Side-chain changes in a minibinder against a viral tail protein

A protein surface that mixes nonpolar and charged side chains asks a binder to exclude water from the former without stranding the latter. The mostly helical site considered here, on a tail protein from a viral metagenome, posed that problem. All structures and binding outcomes below came from computation, and none from experiment.

Target sequence, possibly a single domain: MMIKGLGLSETKDYISEYDKGVEKTTWKIGVLDSDIFDLVGGNVLNRLSAMTEVVRFGLKGFANFKDNSGNEITFHTTNRIIGAVTYKIVADSIMKVIPPEIKYELANEIIKLSQLSEQEIKN

Starting binder, 63 residues: SLEEIFRKYYDPEKALQMFIFANDDKLTQADIERGGQAMLRWERDPAARPEFERVLREILAAH

Predicted structure:
């Protein structure tokens, strides 16, 4: 079976298990660049550090995300330069307002999306 | 909050991960390493949970 490269432009809409409302928040997540994905490897301390970066690099947008006053929160990125590559990453102001439980779900879904399926790359 | 995390999560790694996510704009790599070592001690010995909680409180108090 041929190994296919990761689709870096692909995104997926995700709805949290915690979201019980009629008007759901939709989280747009994407595949991590392999260099960024490699940060998740290694010992448990490296993984714990990397999970925030998984969200910063892998969350691509959202819709219907509201603050405590009911006002729409607008998705915002900043640039991060690593080597010769400029990445658009989630701004700190946005990271601060995402509930930790949602970040946990998003990080795991982004990792899952970034992994090649066992059917395509069986070793 | 720390108290909410300590009440909700009894798995050491998940508790630390939630702490990191809740404070990811503040924590340094040294903070994460210190919390991680306390987490690993708790994983090996349930009696070490109070020390883990104390370490996390100290980390936040420094900010």
């Amino acid at each position: 079976m041929m190994i296919k490269g990761l689709g870096l432009s692909e995104t997926k809409d995700y709805i949290s298990e915690y979201d019980k409302g009629v008007e759901k928040t939709t989280w747009k997540i994407g595949v991590l660049d392999s260099d960024i994905f490699d940060l998740v490897g290694g010992n448990v301390l490296n993984r714990l550090s990397a999970m925030t970066e998984v969200v910063r690099f892998g969350l691509k947008g959202f819709a219907n995300f509201k603050d405590n006053s009911g006002n729409e929160i607008t998705f915002h990125t900043t640039n991060r330069i690593i080597g010769a590559v400029t990445y658009k990453i989630v701004a700190d102001s946005i990271m601060k307002v995402i509930p930790p439980e949602i970040k946990y779900e998003l990080a795991n879904e982004i990792i899952k999306l970034s992994q090649l399926s066992e059917q395509e790359i069986k070793n | 909050s720390l108290e909410e995390i300590f009440r909700k999560y009894y798995d050491p790694e998940k508790a630390l991960q939630m702490f990191i996510f809740a404070n990811d704009d503040k924590l340094t790599q040294a903070d994460i390493e210190r919390g991680g070592q306390a987490m690993l001690r708790w994983e090996r010995d349930p009696a070490a949970r109070p020390e883990f909680e104390r370490v996390l409180r100290e980390i936040l108090a420094a900010h």

The binder initially met the target mainly through its second helix, with further contacts from the following loop and the first and third helices. Each round mutated the best design so far, called the reference, and was judged against it.

Round 1 combined F21E and E33T. In binder helix 2, Phe21 lay against target Met51, Pro100, Lys103 and Tyr104 and made a backbone hydrogen bond to Lys103, while Glu33 in helix 3 had no lasting contact. The pair was predicted to destabilize the complex greatly, and no reliable pose emerged. Putting a charge into largely nonpolar surroundings was the likely cause, although the mutations were not separated.

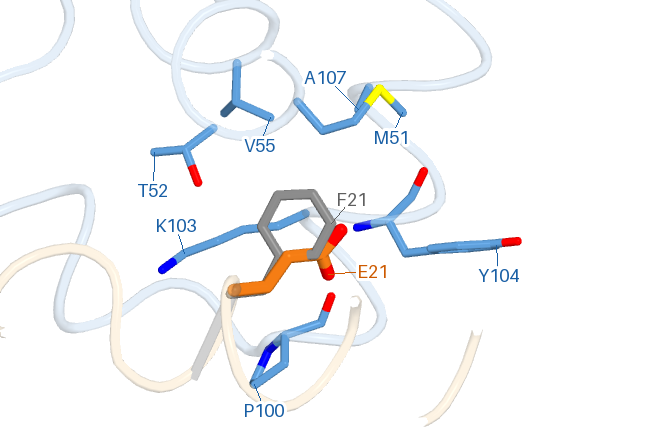
F21E laid onto the earlier design's pose, with the old side chain gray, the new one orange, and target Met51, Thr52, Val55, Pro100, Lys103, Tyr104 and Ala107 blue. The close-ups each come from a single predicted structure, whose polar contacts are dashed; the description keeps to bonds found in a majority of the models.

Round 2 introduced Q17S in helix 2, where the glutamine touched target Leu48, Met51 and Tyr104. This was a predicted gain and became the reference. Serine kept Met51 and Tyr104, and binder Phe21, Ile32 and Leu40 newly reached target Val55, Leu48 and Leu45, respectively, while binder Asp25 left target Lys96. The shorter side chain may have let its nonpolar neighbors settle closer.

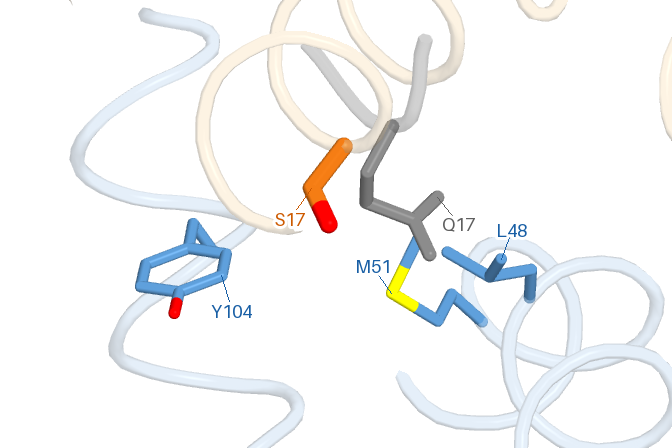
Q17S with target Leu48, Met51 and Tyr104.

Round 3 paired Q37E and M39A in helix 3. Binder Gln37 only grazed target Leu45, whereas Met39 rested on target Val44 and Leu48. A large predicted loss followed, with no dependable binding geometry. Either the removal of nonpolar bulk or the new charge near a leucine could have been responsible.

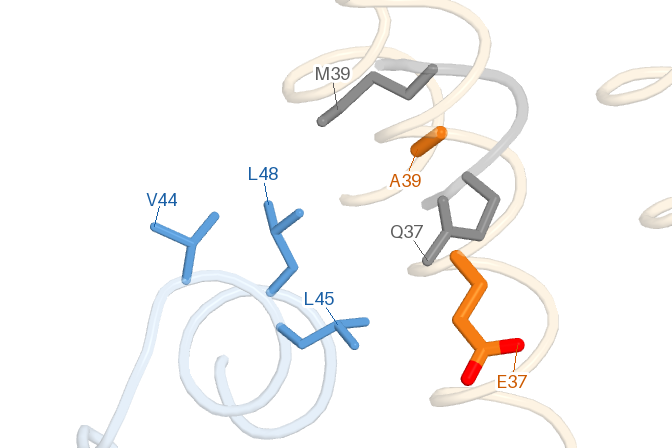
M39A and Q37E with target Val44, Leu45 and Leu48.

In round 4, the mutations were D24E and Q29R. The binder's loop residue Asp24 touched target Thr52 and formed a salt bridge with Lys103, and its helix 3 residue Gln29 brushed target Ser49. Together they were predicted to destabilize the complex severely, leaving the binder's placement uncertain. Glutamate preserved the charge but may have carried it too far out, though the arginine could equally have been at fault.

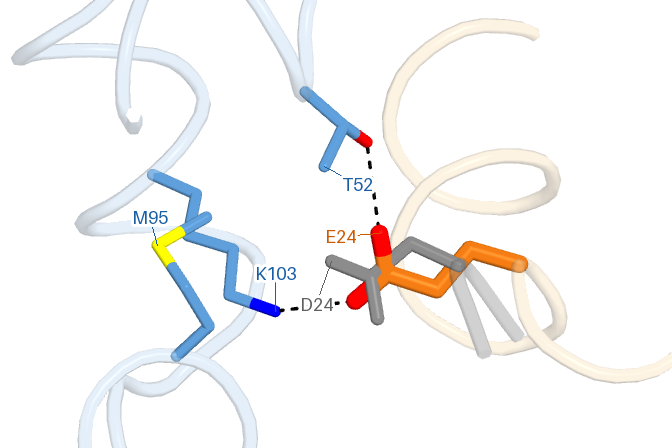
D24E with target Thr52, Met95 and Lys103.

Round 5 tested I20L, at a helix 2 isoleucine that contacted target Leu48 and Met51. The predicted loss was large, and no trustworthy pose was found. Because leucine has the same size but branches one carbon farther from the backbone, the result suggested sensitivity to shape.

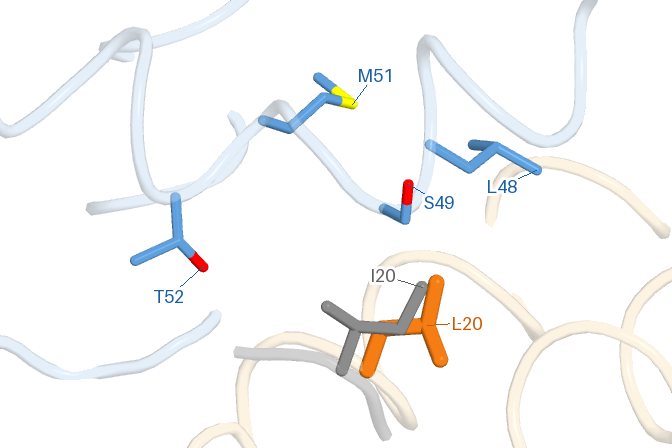
I20L with target Leu48, Ser49, Met51 and Thr52.

Round 6 made K14R and F21N in helix 2. Binder Lys14 lay along target Tyr104, and Phe21 sat among target Met51, Val55, Pro100, Lys103 and Tyr104. The combination was predicted to be strongly destabilizing and gave no credible pose. Exchanging the ring for a small polar amide seemed more disruptive than exchanging one cation for another, but neither change was isolated.

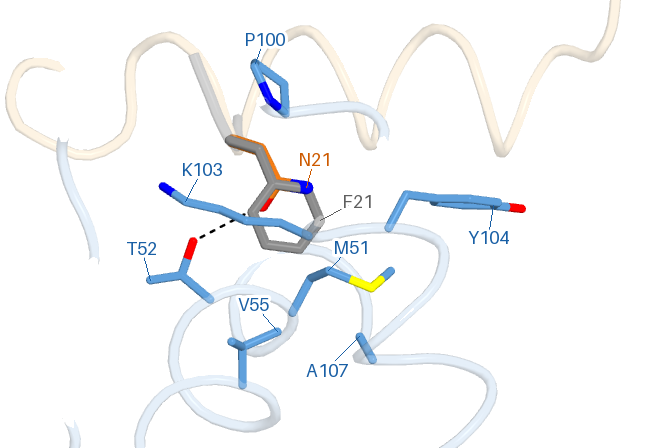
F21N with target Met51, Thr52, Val55, Pro100, Lys103, Tyr104 and Ala107.

Round 7 used I20V to shorten the binder side chain resting on target Leu48 and Met51. The outcome was a predicted loss. Valine only skimmed target Leu48 and Thr52, suggesting that isoleucine's branching was insufficient without its reach.

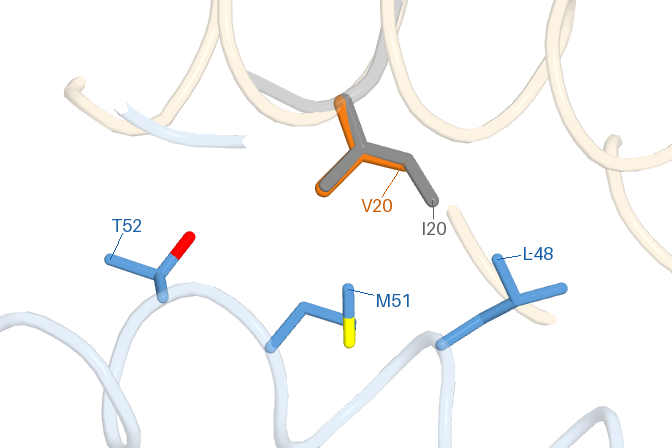
I20V with target Leu48, Met51 and Thr52.

Round 8 brought M18L to helix 2, where the methionine met target Glu101 and Tyr104. The mutation was predicted to stabilize the complex and joined Q17S in the reference. Leucine touched the same residues, and the salt bridge from binder Lys8 to target Glu101 disappeared. The contacts did not explain the gain, although leucine, being less flexible, may give up less freedom on binding.

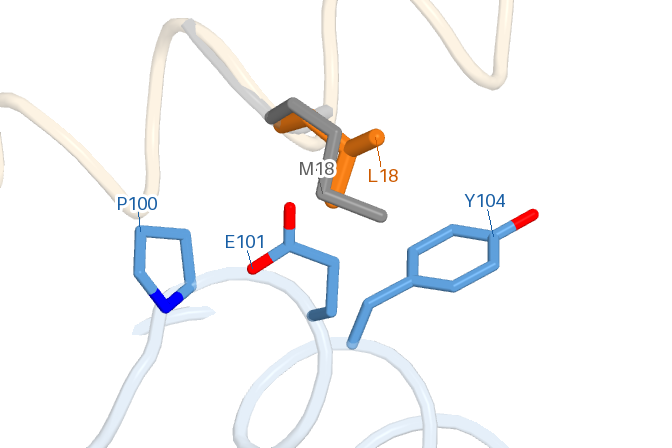
M18L with target Pro100, Glu101 and Tyr104.

Round 9 combined L16V and G35A. Binder Leu16 in helix 2 leaned on target Leu48, while Gly35 in helix 3 had no consistent target partner. A predicted gain resulted, and both mutations were carried forward. Val16 retained Leu48 and Ala35 still made no steady contact, while binder Ile32 lost target Ser49 and binder Met39 lost target Leu48. These contacts offered no clear explanation. Alanine may have steadied its helix, or valine may have fitted better.

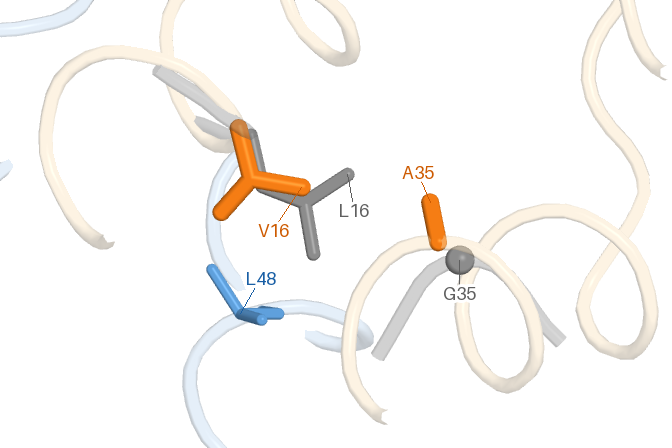
L16V and G35A with target Leu48.

Round 10 introduced A22Y and D24K. Binder Ala22 in helix 2 touched target Pro100, and Asp24 held its contacts with target Thr52 and Lys103. The pair produced a large predicted loss, with no well-defined pose. Lysine would be expected to repel Lys103, and tyrosine could have crowded Pro100, but their shares were unresolved.

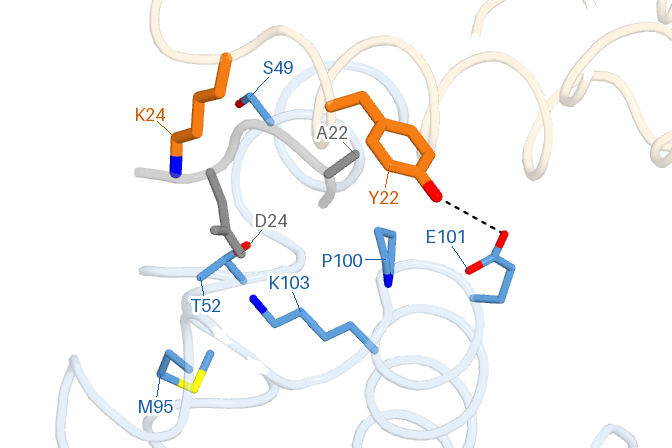
A22Y and D24K with target Ser49, Thr52, Met95, Pro100, Glu101 and Lys103.

Round 11 repeated I20L on the updated reference, whose Ile20 still contacted target Leu48 and Met51. It was predicted to destabilize the complex, though less severely than in round 5. Leucine kept only Leu48. Binder Ser17 also lost target Met51, and binder Glu13 and Met39 both left target Val44. The altered branching apparently disturbed how the binder sat well beyond the mutated position.

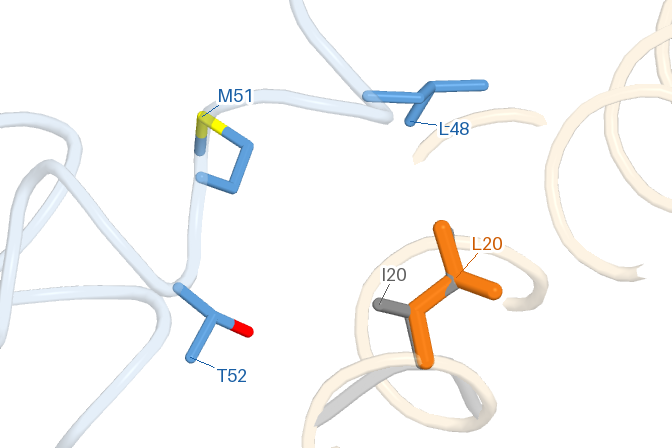
I20L with target Leu48, Met51 and Thr52.

In round 12, S17M accompanied D24Y. Binder Ser17 adjoined target Met51 and Tyr104, and Asp24 touched target Thr52 while pairing with Lys103. The predicted loss was large. Met17 added target Leu48, and Tyr24 lay on target Thr52 and Met95 without the salt bridge. Binder Glu13, Ile20 and Phe21 lost target Val44, Met51 and Ala107, respectively. Either larger residue may have propped the surfaces apart, and the missing charge pair may have added to the cost.

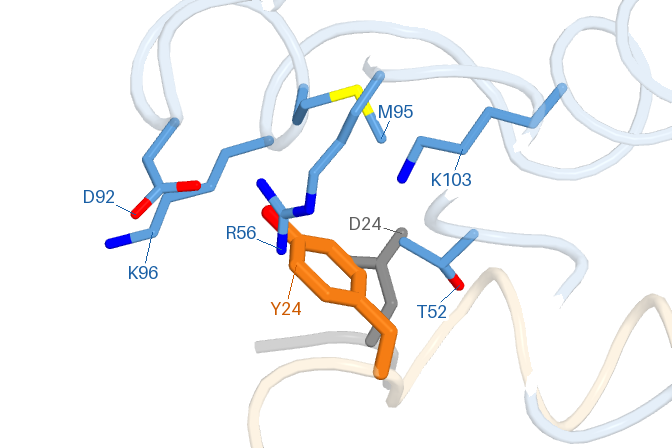
D24Y with target Thr52, Arg56, Asp92, Met95, Lys96 and Lys103.

Round 13 tested F21I alone. The binder's ring then contacted target Met51, Val55, Pro100, Lys103, Tyr104 and Ala107. The mutation was predicted to destabilize the complex. Isoleucine missed Val55 and Ala107, and the backbone hydrogen bond to Lys103 was gone. Binder Ile32 regained target Ser49, but Glu13 lost target Val44 and a salt bridge to Arg47, and Ser17 lost target Met51. Nonpolar character alone seemed unable to replace the ring's size and shape.

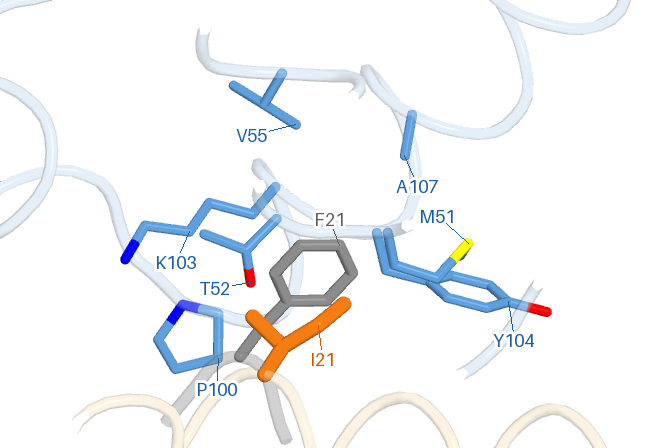
F21I with target Met51, Thr52, Val55, Pro100, Lys103, Tyr104 and Ala107.

Round 14 replaced the same ring, in the same pocket, through F21M. This gave a large predicted loss. Methionine retained only target Met51, Lys103 and Tyr104, without the hydrogen bond, and binder Ser17 and Ile20 both parted from Met51. A slender, flexible chain probably could not fill the space or hold the helix as the broad ring did.

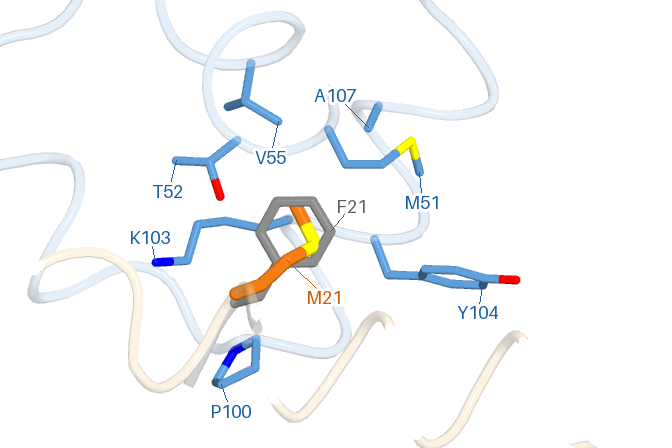
F21M with target Met51, Thr52, Val55, Pro100, Lys103, Tyr104 and Ala107.

Round 15 applied K14T to the binder lysine lying along target Tyr104. Predicted stability was essentially unchanged, and the reference kept lysine. Threonine maintained the contact, which suggested that neither a long chain nor a positive charge was needed there.

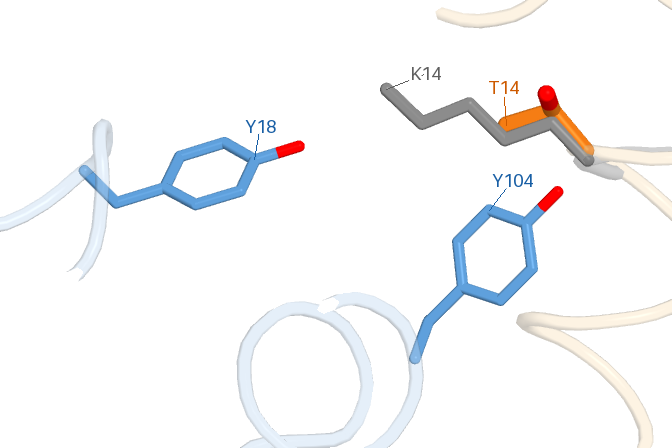
K14T with target Tyr18 and Tyr104.

Round 16 paired E13Q and A22W in helix 2. Binder Glu13 touched target Val44 and formed the salt bridge with Arg47, while Ala22 faced target Pro100. The mutations were predicted to destabilize the complex sharply, and the binder could not be placed reliably. As in round 10, a bulky ring may have collided with Pro100, but neutralizing the glutamate was another possible cause.

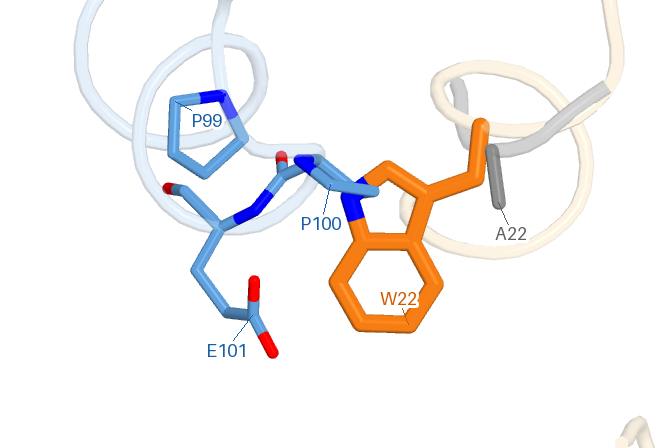
A22W laid onto the earlier design's pose, with target Pro99, Pro100 and Glu101.

Round 17 made L40W in helix 3, where the leucine covered target Val44 and Leu45. A large loss was predicted. Tryptophan touched the same residues, while binder Glu13 lost Val44. So modest a change in contacts did not account for the size of the loss, though the indole may have been too bulky to seat well.

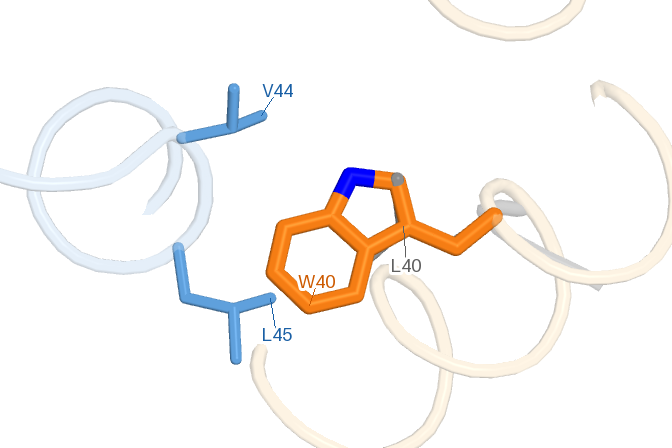
L40W with target Val44 and Leu45.

Round 18 introduced V16Y at the helix 2 valine resting on target Leu48. It was predicted to destabilize the complex greatly, and no convincing pose remained. Since both leucine and valine had been accommodated, tyrosine was probably too large, or its hydroxyl poorly suited to the nonpolar patch.

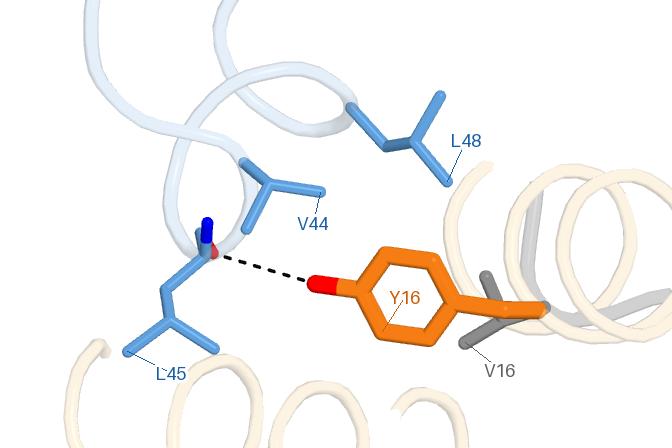
V16Y with target Val44, Leu45 and Leu48.

The best design overall was the reference established in round 9, carrying L16V, Q17S, M18L and G35A. It represented a large predicted gain over the start, and its interface was modelled with confidence.

Final binder sequence: SLEEIFRKYYDPEKAVSLFIFANDDKLTQADIERAGQAMLRWERDPAARPEFERVLREILAAH

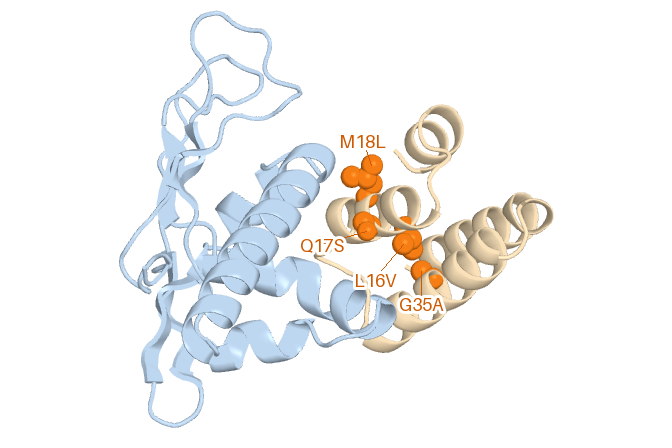
The whole final complex, with the target pale blue, the binder pale orange, and side chains that differ from the start as orange spheres.

The predictions favored an interface carried by binder helix 2 and centered on Phe21, whose ring filled the pocket formed by target Met51, Val55, Pro100, Lys103, Tyr104 and Ala107. Around it they preferred isoleucine at binder position 20 against target Leu48 and Met51, a small serine at 17, and leucine at 18 against target Pro100, Glu101 and Tyr104. A compact aliphatic residue suited position 16, although valine's predicted gain could not be separated from that of alanine at 35. From helix 3, binder Ile32, Met39 and Leu40 covered the target's Val44, Leu45 and Leu48 patch.

The favored design also kept a small Ala22 and the acidic Glu13 and Asp24, which paired with target Arg47 and Lys103, respectively, although these binder positions were changed only alongside other mutations. Position 14 accepted threonine, and the salt bridge from binder Lys8 appeared dispensable. The predictions argued against nonaromatic replacements at 21, shortened or differently branched chains at 20, and large aromatic residues at 16 or 40. Less certainly, they disfavored bulk at 22, truncation at 39, and replacement of the acids at 13 and 24.